The target is a cytoplasmic protein from a bacterial candidate phylum, possibly a single domain of it: MTKVLFYVYEEADMCLQHVFLYLKELNRQKIEARMILEGKAAGLLATLAGRPRSLEKHLFEARDKGWILGVCKACAVVMKAVEATQKEFIPLLDEMDGHAPLARFVAEGWTIIKF

The starting design is a 73-residue minibinder: MEELLKEAKELLERIERLFEEGGSRFDGQDIALEFILEQMEEAMSEGDEEEFERALRFFYRMARNALEEFERQ

In silico complex, binder last:
């Protein structure tokens, strides 16, 4: 059963918009798709006020659907986004030395797509 | 707060059983619901009723979303 996991490092609005569009298309087509925010994108929740409202709406729709597995905790610390992320009930992942894991998802058979 | 937390945990266990018995995947929703329960537990230990109520309301919204997805399968 095909399932896709996006590791999103890029924070540019256009990149994020495409990730949310892919999430919606894949899940609509019954292909499970999820995302993890890391690197610069781990700051997303702390920078929402300066981003398009459409992006904010996509983010919260994805959160409500359970499509956001989480944000890399170590990266969120660097980007000063820990509290903002917790406030929106988005998990902070630290399984791999304080970072979001990769090996577990590969072992579970996720197709990894990095942005 | 303690009784409401217990009820929320029982609901998650029931949802998990439904997905398992139906042969459906529960990837992502389980992580989110478990995280929210942790936030509720932390708020309760701190005596933060406002945060507890906010997390509880979000928990039930997410649980409803999971059940609606299950029913559409």
């Amino acid at each position: 059963m095909t399932k896709v996991l996006f590791y999103v490092y890029e924070e540019a609005d256009m990149c994020l918009q495409h990730v949310f569009l892919y999430l919606k298309e894949l899940n609509r087509q019954k292909i499970e798709a999820r995302m993890i925010l890391e690197g610069k994108a781990a700051g997303l929740l702390a920078t929402l006020a300066g981003r398009p409202r459409s992006l904010e709406k996509h983010l919260f729709e994805a959160r409500d659907k359970g499509w956001i597995l989480g944000v890399c905790k170590a990266c969120a610390v660097v980007m000063k986004a820990v509290e903002a992320t917790q406030k929106e009930f988005i998990p902070l992942l630290d399984e791999m030395d304080g970072h979001a894991p990769l090996a577990r998802f590969v072992a579970e058979g996720w197709t990894i797509i990095k942005f | 707060m303690e009784e409401l937390l217990k009820e929320a945990k029982e609901l998650l266990e029931r949802i998990e059983r439904l997905f398992e018995e139906g042969g459906s995947r529960f990837d992502g929703q389980d992580i989110a619901l478990e995280f929210i329960l942790e936030q509720m537990e932390e708020a309760m230990s701190e005596g933060d009723e406002e945060e507890f109520e906010r997390a509880l309301r979000f928990f039930y919204r997410m649980a409803r979303n999971a059940l609606e997805e299950f029913e559409r399968q």

The site includes a target loop bearing the hydrophobic F89, I90 and P91, a helical stretch with the charged R63 and D64, and a polar flank around K3, E32 and R34. The binder meets it with helices 2 and 3 and the loop preceding helix 2. All structures and binding outcomes here are computed predictions, and none has been measured.

## Round 1: positions 55 and 58

Together, A55M and F58G are predicted to weaken binding relative to the starting design. Both original helix 3 residues rest against target F89, and F58 also touches target R63. The variant has no reliable pose. Methionine may crowd F89, while glycine removes an aromatic surface and tends to destabilize helices, but the effects cannot be separated. The start remains the current lead.

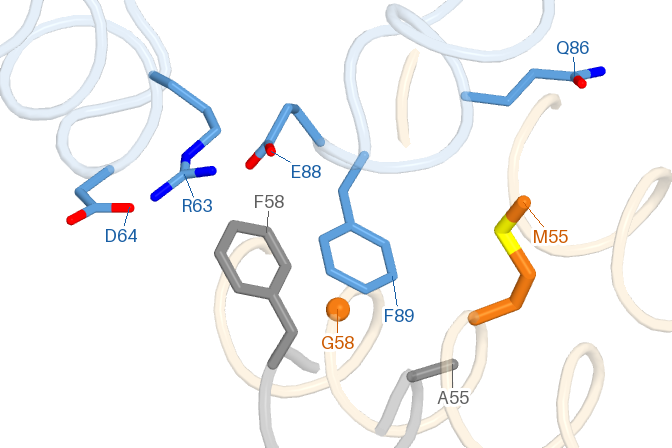
F58G and A55M near target R63, D64 and F89, with old side chains in gray, new ones in orange and target residues in blue. The close-ups each come from a single predicted structure, whose polar contacts are dashed; the text goes by what most predictions agree on, which may be fewer bonds.

## Round 2: position 35

F35Y leaves predicted binding about the same. On helix 2, tyrosine covers target F89, I90 and P91 just as phenylalanine does, although binder I31 loses touch with P91. The shared ring seems to do the work, with no evident benefit from the hydroxyl. The replacement is not kept.

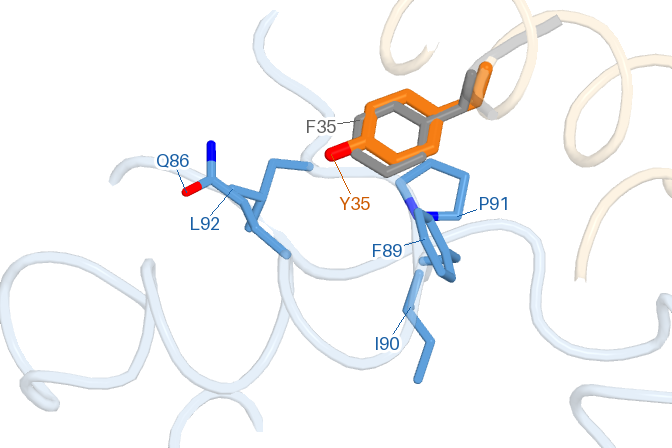
F35Y beside target F89, I90 and P91.

## Round 3: positions 51, 54, 61 and 69

The helix 3 replacements E51A, R54H, R61H and E69F are predicted to weaken binding and are dropped. In the current lead, R54 hydrogen-bonds to the backbone of target K87 and R61 forms a salt bridge with target D64, while E51 and E69 only graze the target. The variant cannot be placed with confidence. Histidine, shorter than arginine and mostly neutral, may be unable to sustain those polar links.

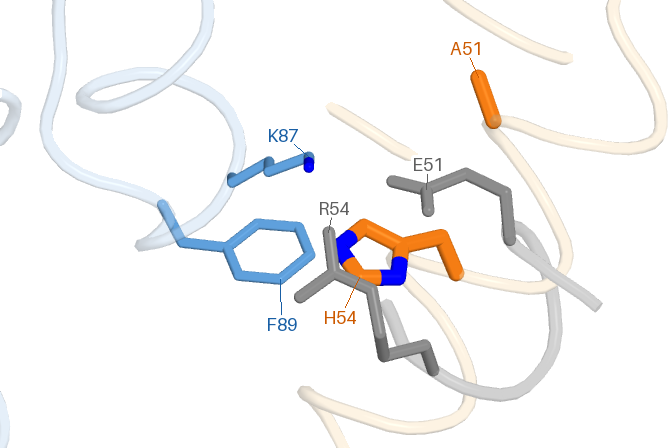
R54H and E51A near target K87 and F89.

## Round 4: positions 35 and 61

Combining F35D with R61P is predicted to weaken binding, and the model settles on no clear pose. Aspartate puts a charge where the binder's ring covered target F89, I90 and P91. Proline gives up the salt bridge to target D64 and may kink helix 3. Either could account for the result, and neither is kept.

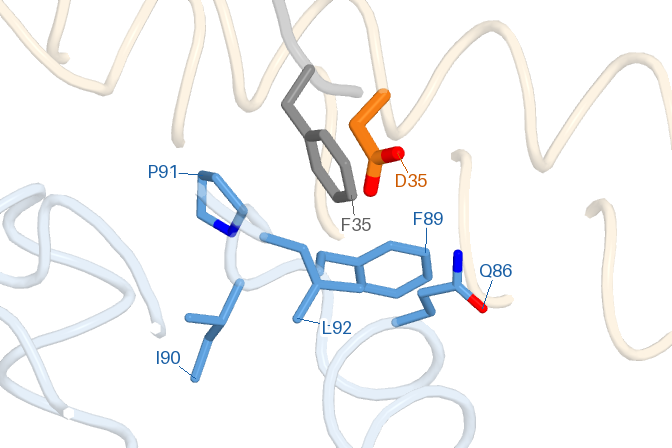
F35D with target F89, I90 and P91.

## Round 5: position 55

On its own, A55I is predicted to weaken binding. The binder's alanine lies against target F89, whereas the isoleucine variant docks uncertainly. Isoleucine is more hydrophobic, but it is also bulkier and branched close to the backbone, so the likely problem is lack of room. Alanine stays.

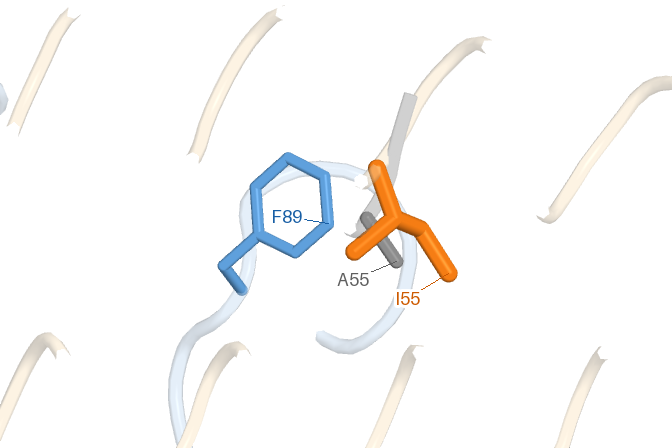
A55I next to target F89.

## Round 6: positions 27, 29, 31 and 55

D27S, Q29S, I31M and A55V are jointly predicted to weaken binding. Binder D27, in the loop, touches target W110 and makes a backbone hydrogen bond with target R34. On helix 2, Q29 is marginal and I31 meets target P91. No dependable pose emerges to show what changes. Valine at 55 could repeat the crowding suspected in round 5, though it is not tested alone. The current lead stands.

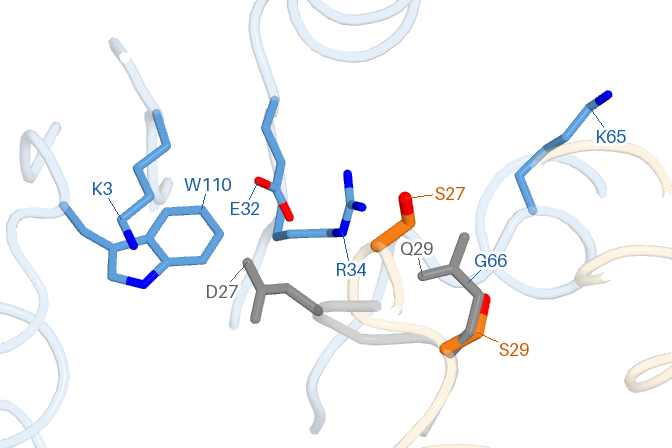
D27S and Q29S near target E32, R34, G66 and W110.

## Round 7: position 36

The single replacement I36F is predicted to weaken binding and is discarded. Isoleucine on helix 2 touches target F89, and with phenylalanine the binder's placement becomes uncertain. Aromatic rings can pair well, but F89 is already surrounded by binder side chains, and another rigid ring may not fit.

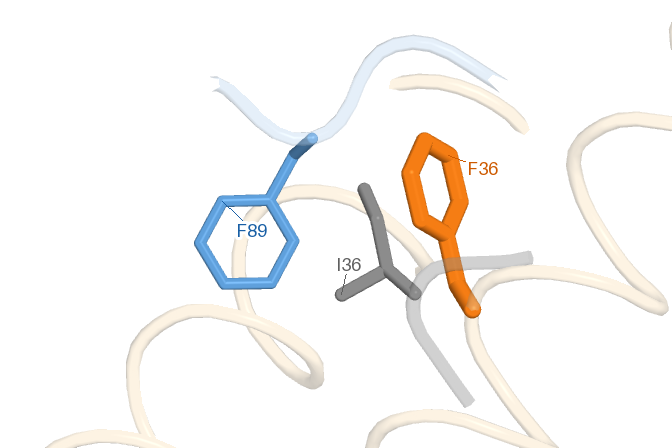
I36F next to target F89.

## Round 8: positions 29, 35, 62 and 72

With Q29T, F35L, M62I and R72H, binding is predicted to weaken, so the current lead is unchanged. Binder Q29 and R72 scarcely reach the target, while F35 covers its hydrophobic loop and M62, on helix 3, leans on target D64. The new complex is poorly defined. Leucine lacks the broad, flat face of a ring, which may matter, but the other replacements could contribute too.

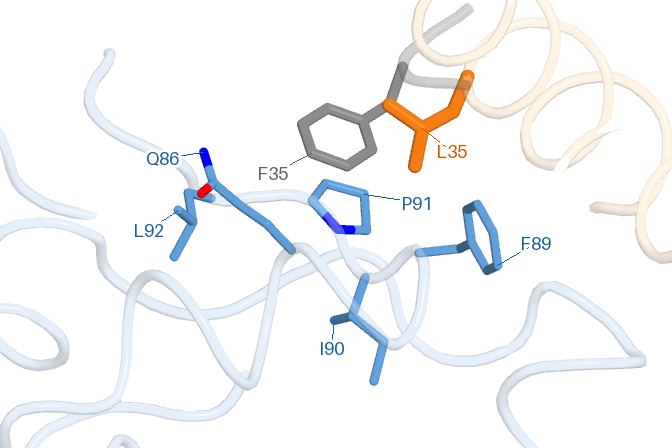
F35L facing target F89, I90 and P91.

## Round 9: positions 27, 31, 58 and 62

The set D27A, I31A, F58D and M62F is predicted to weaken binding, again without a trustworthy pose. The alanines trim side chains that touched target W110 and P91. F58D replaces the ring against target R63 and F89 with a negative charge, which might suit R63 but would be a poor neighbour for F89. M62F adds bulk by target D64. No single cause can be assigned, and none of the set is kept.

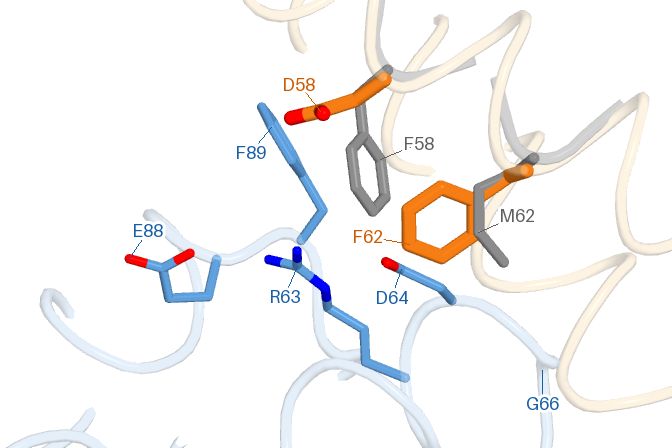
M62F and F58D near target R63, D64 and F89.

## Round 10: position 32

A32I is predicted to strengthen binding and gives a new current lead. Alanine on helix 2 only brushes target P91, whereas isoleucine reaches target R63. Arginine has a hydrocarbon stem that can pack against a nonpolar side chain, so isoleucine plausibly fills unused space. Elsewhere, binder R25 and D27 move away from like charges on the target, and I31 loses its contact with P91.

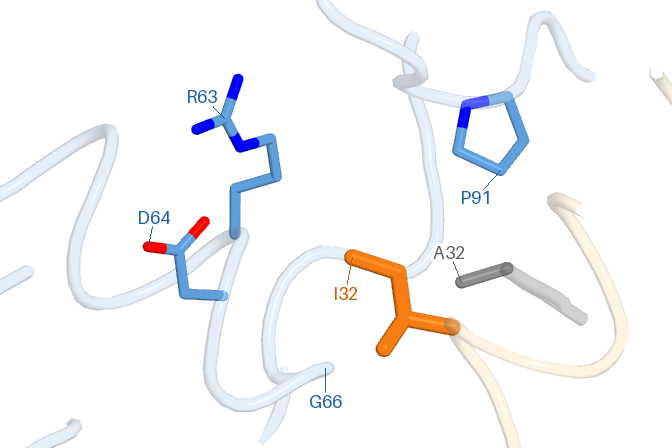
A32I among target R63, D64, G66 and P91.

## Round 11: positions 32, 51, 55 and 58

I32L, E51L, A55L and F58L are predicted to weaken binding greatly, and all are dropped. In the current lead, I32 and F58 contact target R63, A55 and F58 contact target F89, and E51 skims F89. No convincing pose survives. The leucines keep the surface hydrophobic but reshape it, including at the apparently cramped position 55, which suggests that fit matters more than hydrophobicity alone.

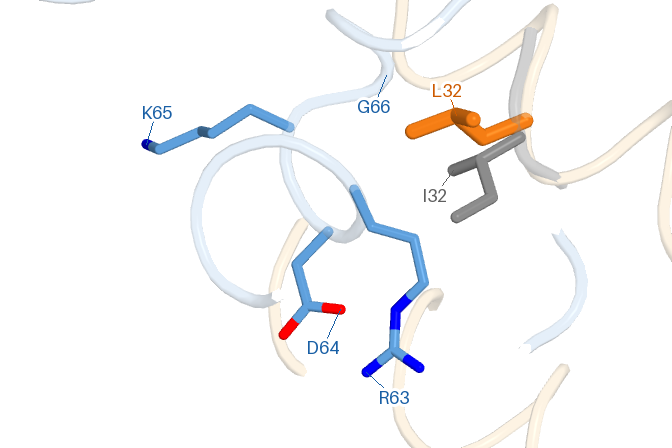
I32L near target R63 and G66, with the variant laid onto the earlier design's pose.

## Round 12: position 39

Predicted binding strengthens with Q39R, which joins the current lead. Glutamine on helix 2 touches target F89, and the longer arginine keeps that contact while reaching target Q86. The pose also shifts: binder D30 forms a salt bridge with target R104 and I31 returns to P91, though R54 no longer packs against target K87. The gain may owe as much to this repositioning as to the arginine's own contacts.

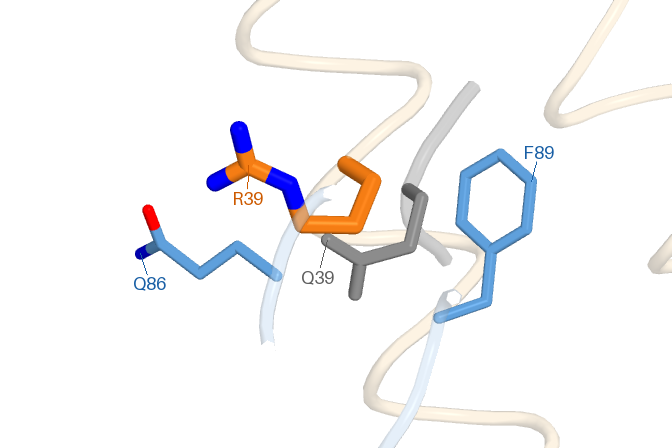
Q39R alongside target Q86 and F89.

## Round 13: positions 25, 35, 54 and 62

Made together, R25P, F35Y, R54K and M62A are predicted to strengthen binding, and all are carried forward. Y35 preserves the ring's contacts, and K54 still touches target F89 and hydrogen-bonds to the K87 backbone. P25 gives up a salt bridge with target E32, and A62 withdraws from target D64.

Meanwhile, binder R39 gains a hydrogen bond to the target Q86 backbone, R61 packs against target D64, and N65 against target K65. A smaller residue at 62 may let helix 3 settle closer, but no replacement can take the credit, and F35Y alone made little difference earlier.

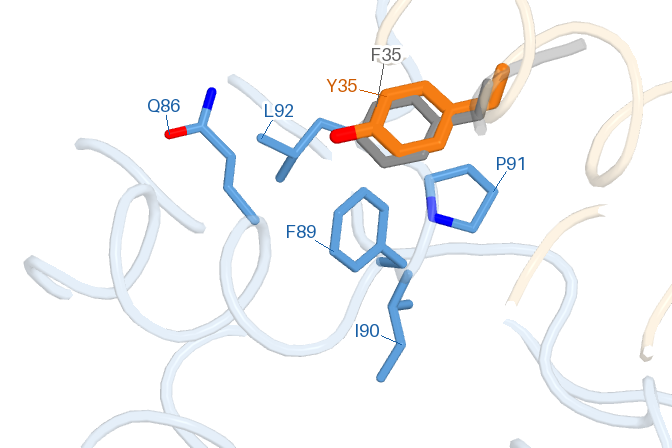
F35Y against target F89, I90 and P91.

## Round 14: positions 30 and 31

D30N and I31V are predicted to weaken binding sharply, leaving the current lead in place. Binder D30 pairs with target R104, and I31 by now nestles against target P91, R104 and F105. The variant lacks a credible pose. Both replacements look conservative, yet asparagine removes the salt bridge's negative charge and valine shortens the hydrophobic reach. This corner seems sensitive to at least one of those losses.

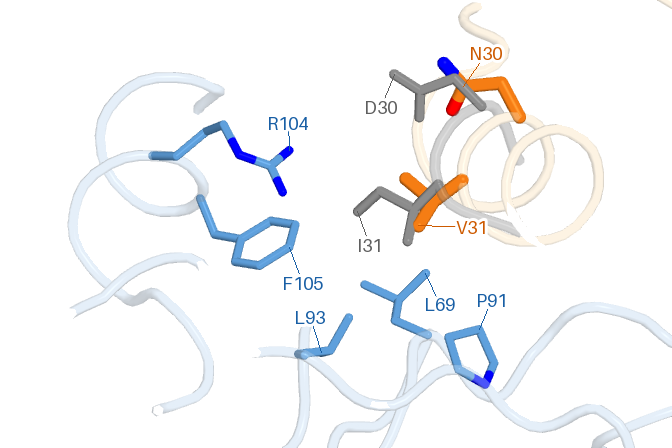
I31V and D30N near target P91, R104 and F105.

## Round 15: positions 27 and 36

The pair D27G and I36Q is predicted to strengthen binding and enters the current lead. Binder D27 had come to bridge with target K3 while lying near the like-charged target E108. Glycine sheds both interactions and makes a backbone hydrogen bond with target R34, perhaps helped by its flexibility. I36 no longer had a persistent contact, whereas glutamine's amide hydrogen-bonds to the target F89 backbone.

Further off, binder Q29 bonds to the target G66 backbone, E51 meets target F89, and R72 pairs with target E32. Either replacement, or both, could drive the gain.

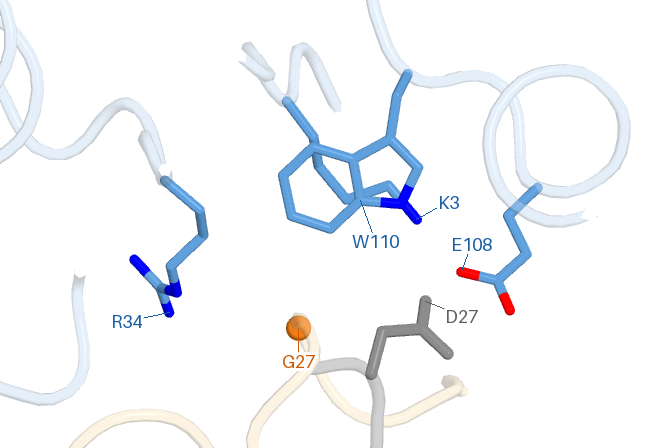
D27G near target K3, R34, E108 and W110.

## Round 16: position 26

With F26M, predicted binding is essentially unchanged. Neither side chain at this loop position holds a lasting target contact. Binder I32 picks up target L69, while the G27 hydrogen bond, the R72 salt bridge and I31's contact with target F105 disappear. These shifts do not explain the even outcome, and F26 stays.

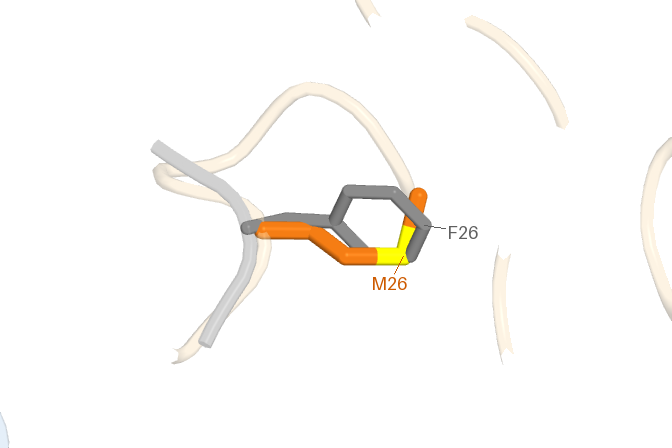
F26M, with no target residue close enough to be drawn.

## The final design

The best design overall is the one from round 15: MEELLKEAKELLERIERLFEEGGSPFGGQDIILEYQLERMEEAMSEGDEEEFEKALRFFYRAARNALEEFERQ

It carries R25P, D27G, A32I, F35Y, I36Q, Q39R, R54K and M62A. Its interface is modelled with confidence, and it is predicted to bind far more strongly than the start.

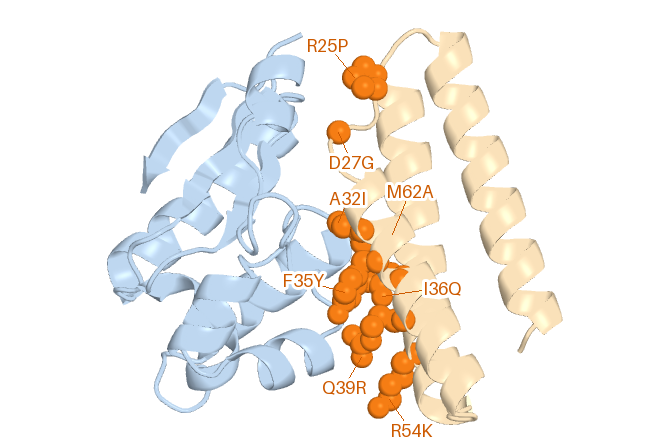
The final complex, with the target in pale blue, the binder in pale orange and side chains that differ from the start as orange spheres.

## What the target wants

The predictions favor a closely fitted surface around target F89, I90 and P91: an aromatic ring at binder position 35, a small alanine at 55 and a long arginine at 39. F58 is worth retaining, though it is never changed alone. Isoleucine is preferred to alanine at 32, where it ends up against target G66, and binder D30 and I31 together appear to anchor the corner at target R104 and F105.

Around this core, the favored design uses polar groups. Binder G27, Q29, Q36, R39 and N65 hydrogen-bond to the target, largely through its backbone, while R61, E69 and R72 pair with target D64, R34 and E32, respectively.

The clearest things to avoid are extra bulk at 55 and a phenylalanine at 36. Evidence from combined replacements also argues against losing the rings at 35 and 58, placing proline within helix 3, or neutralizing D30 while shortening I31.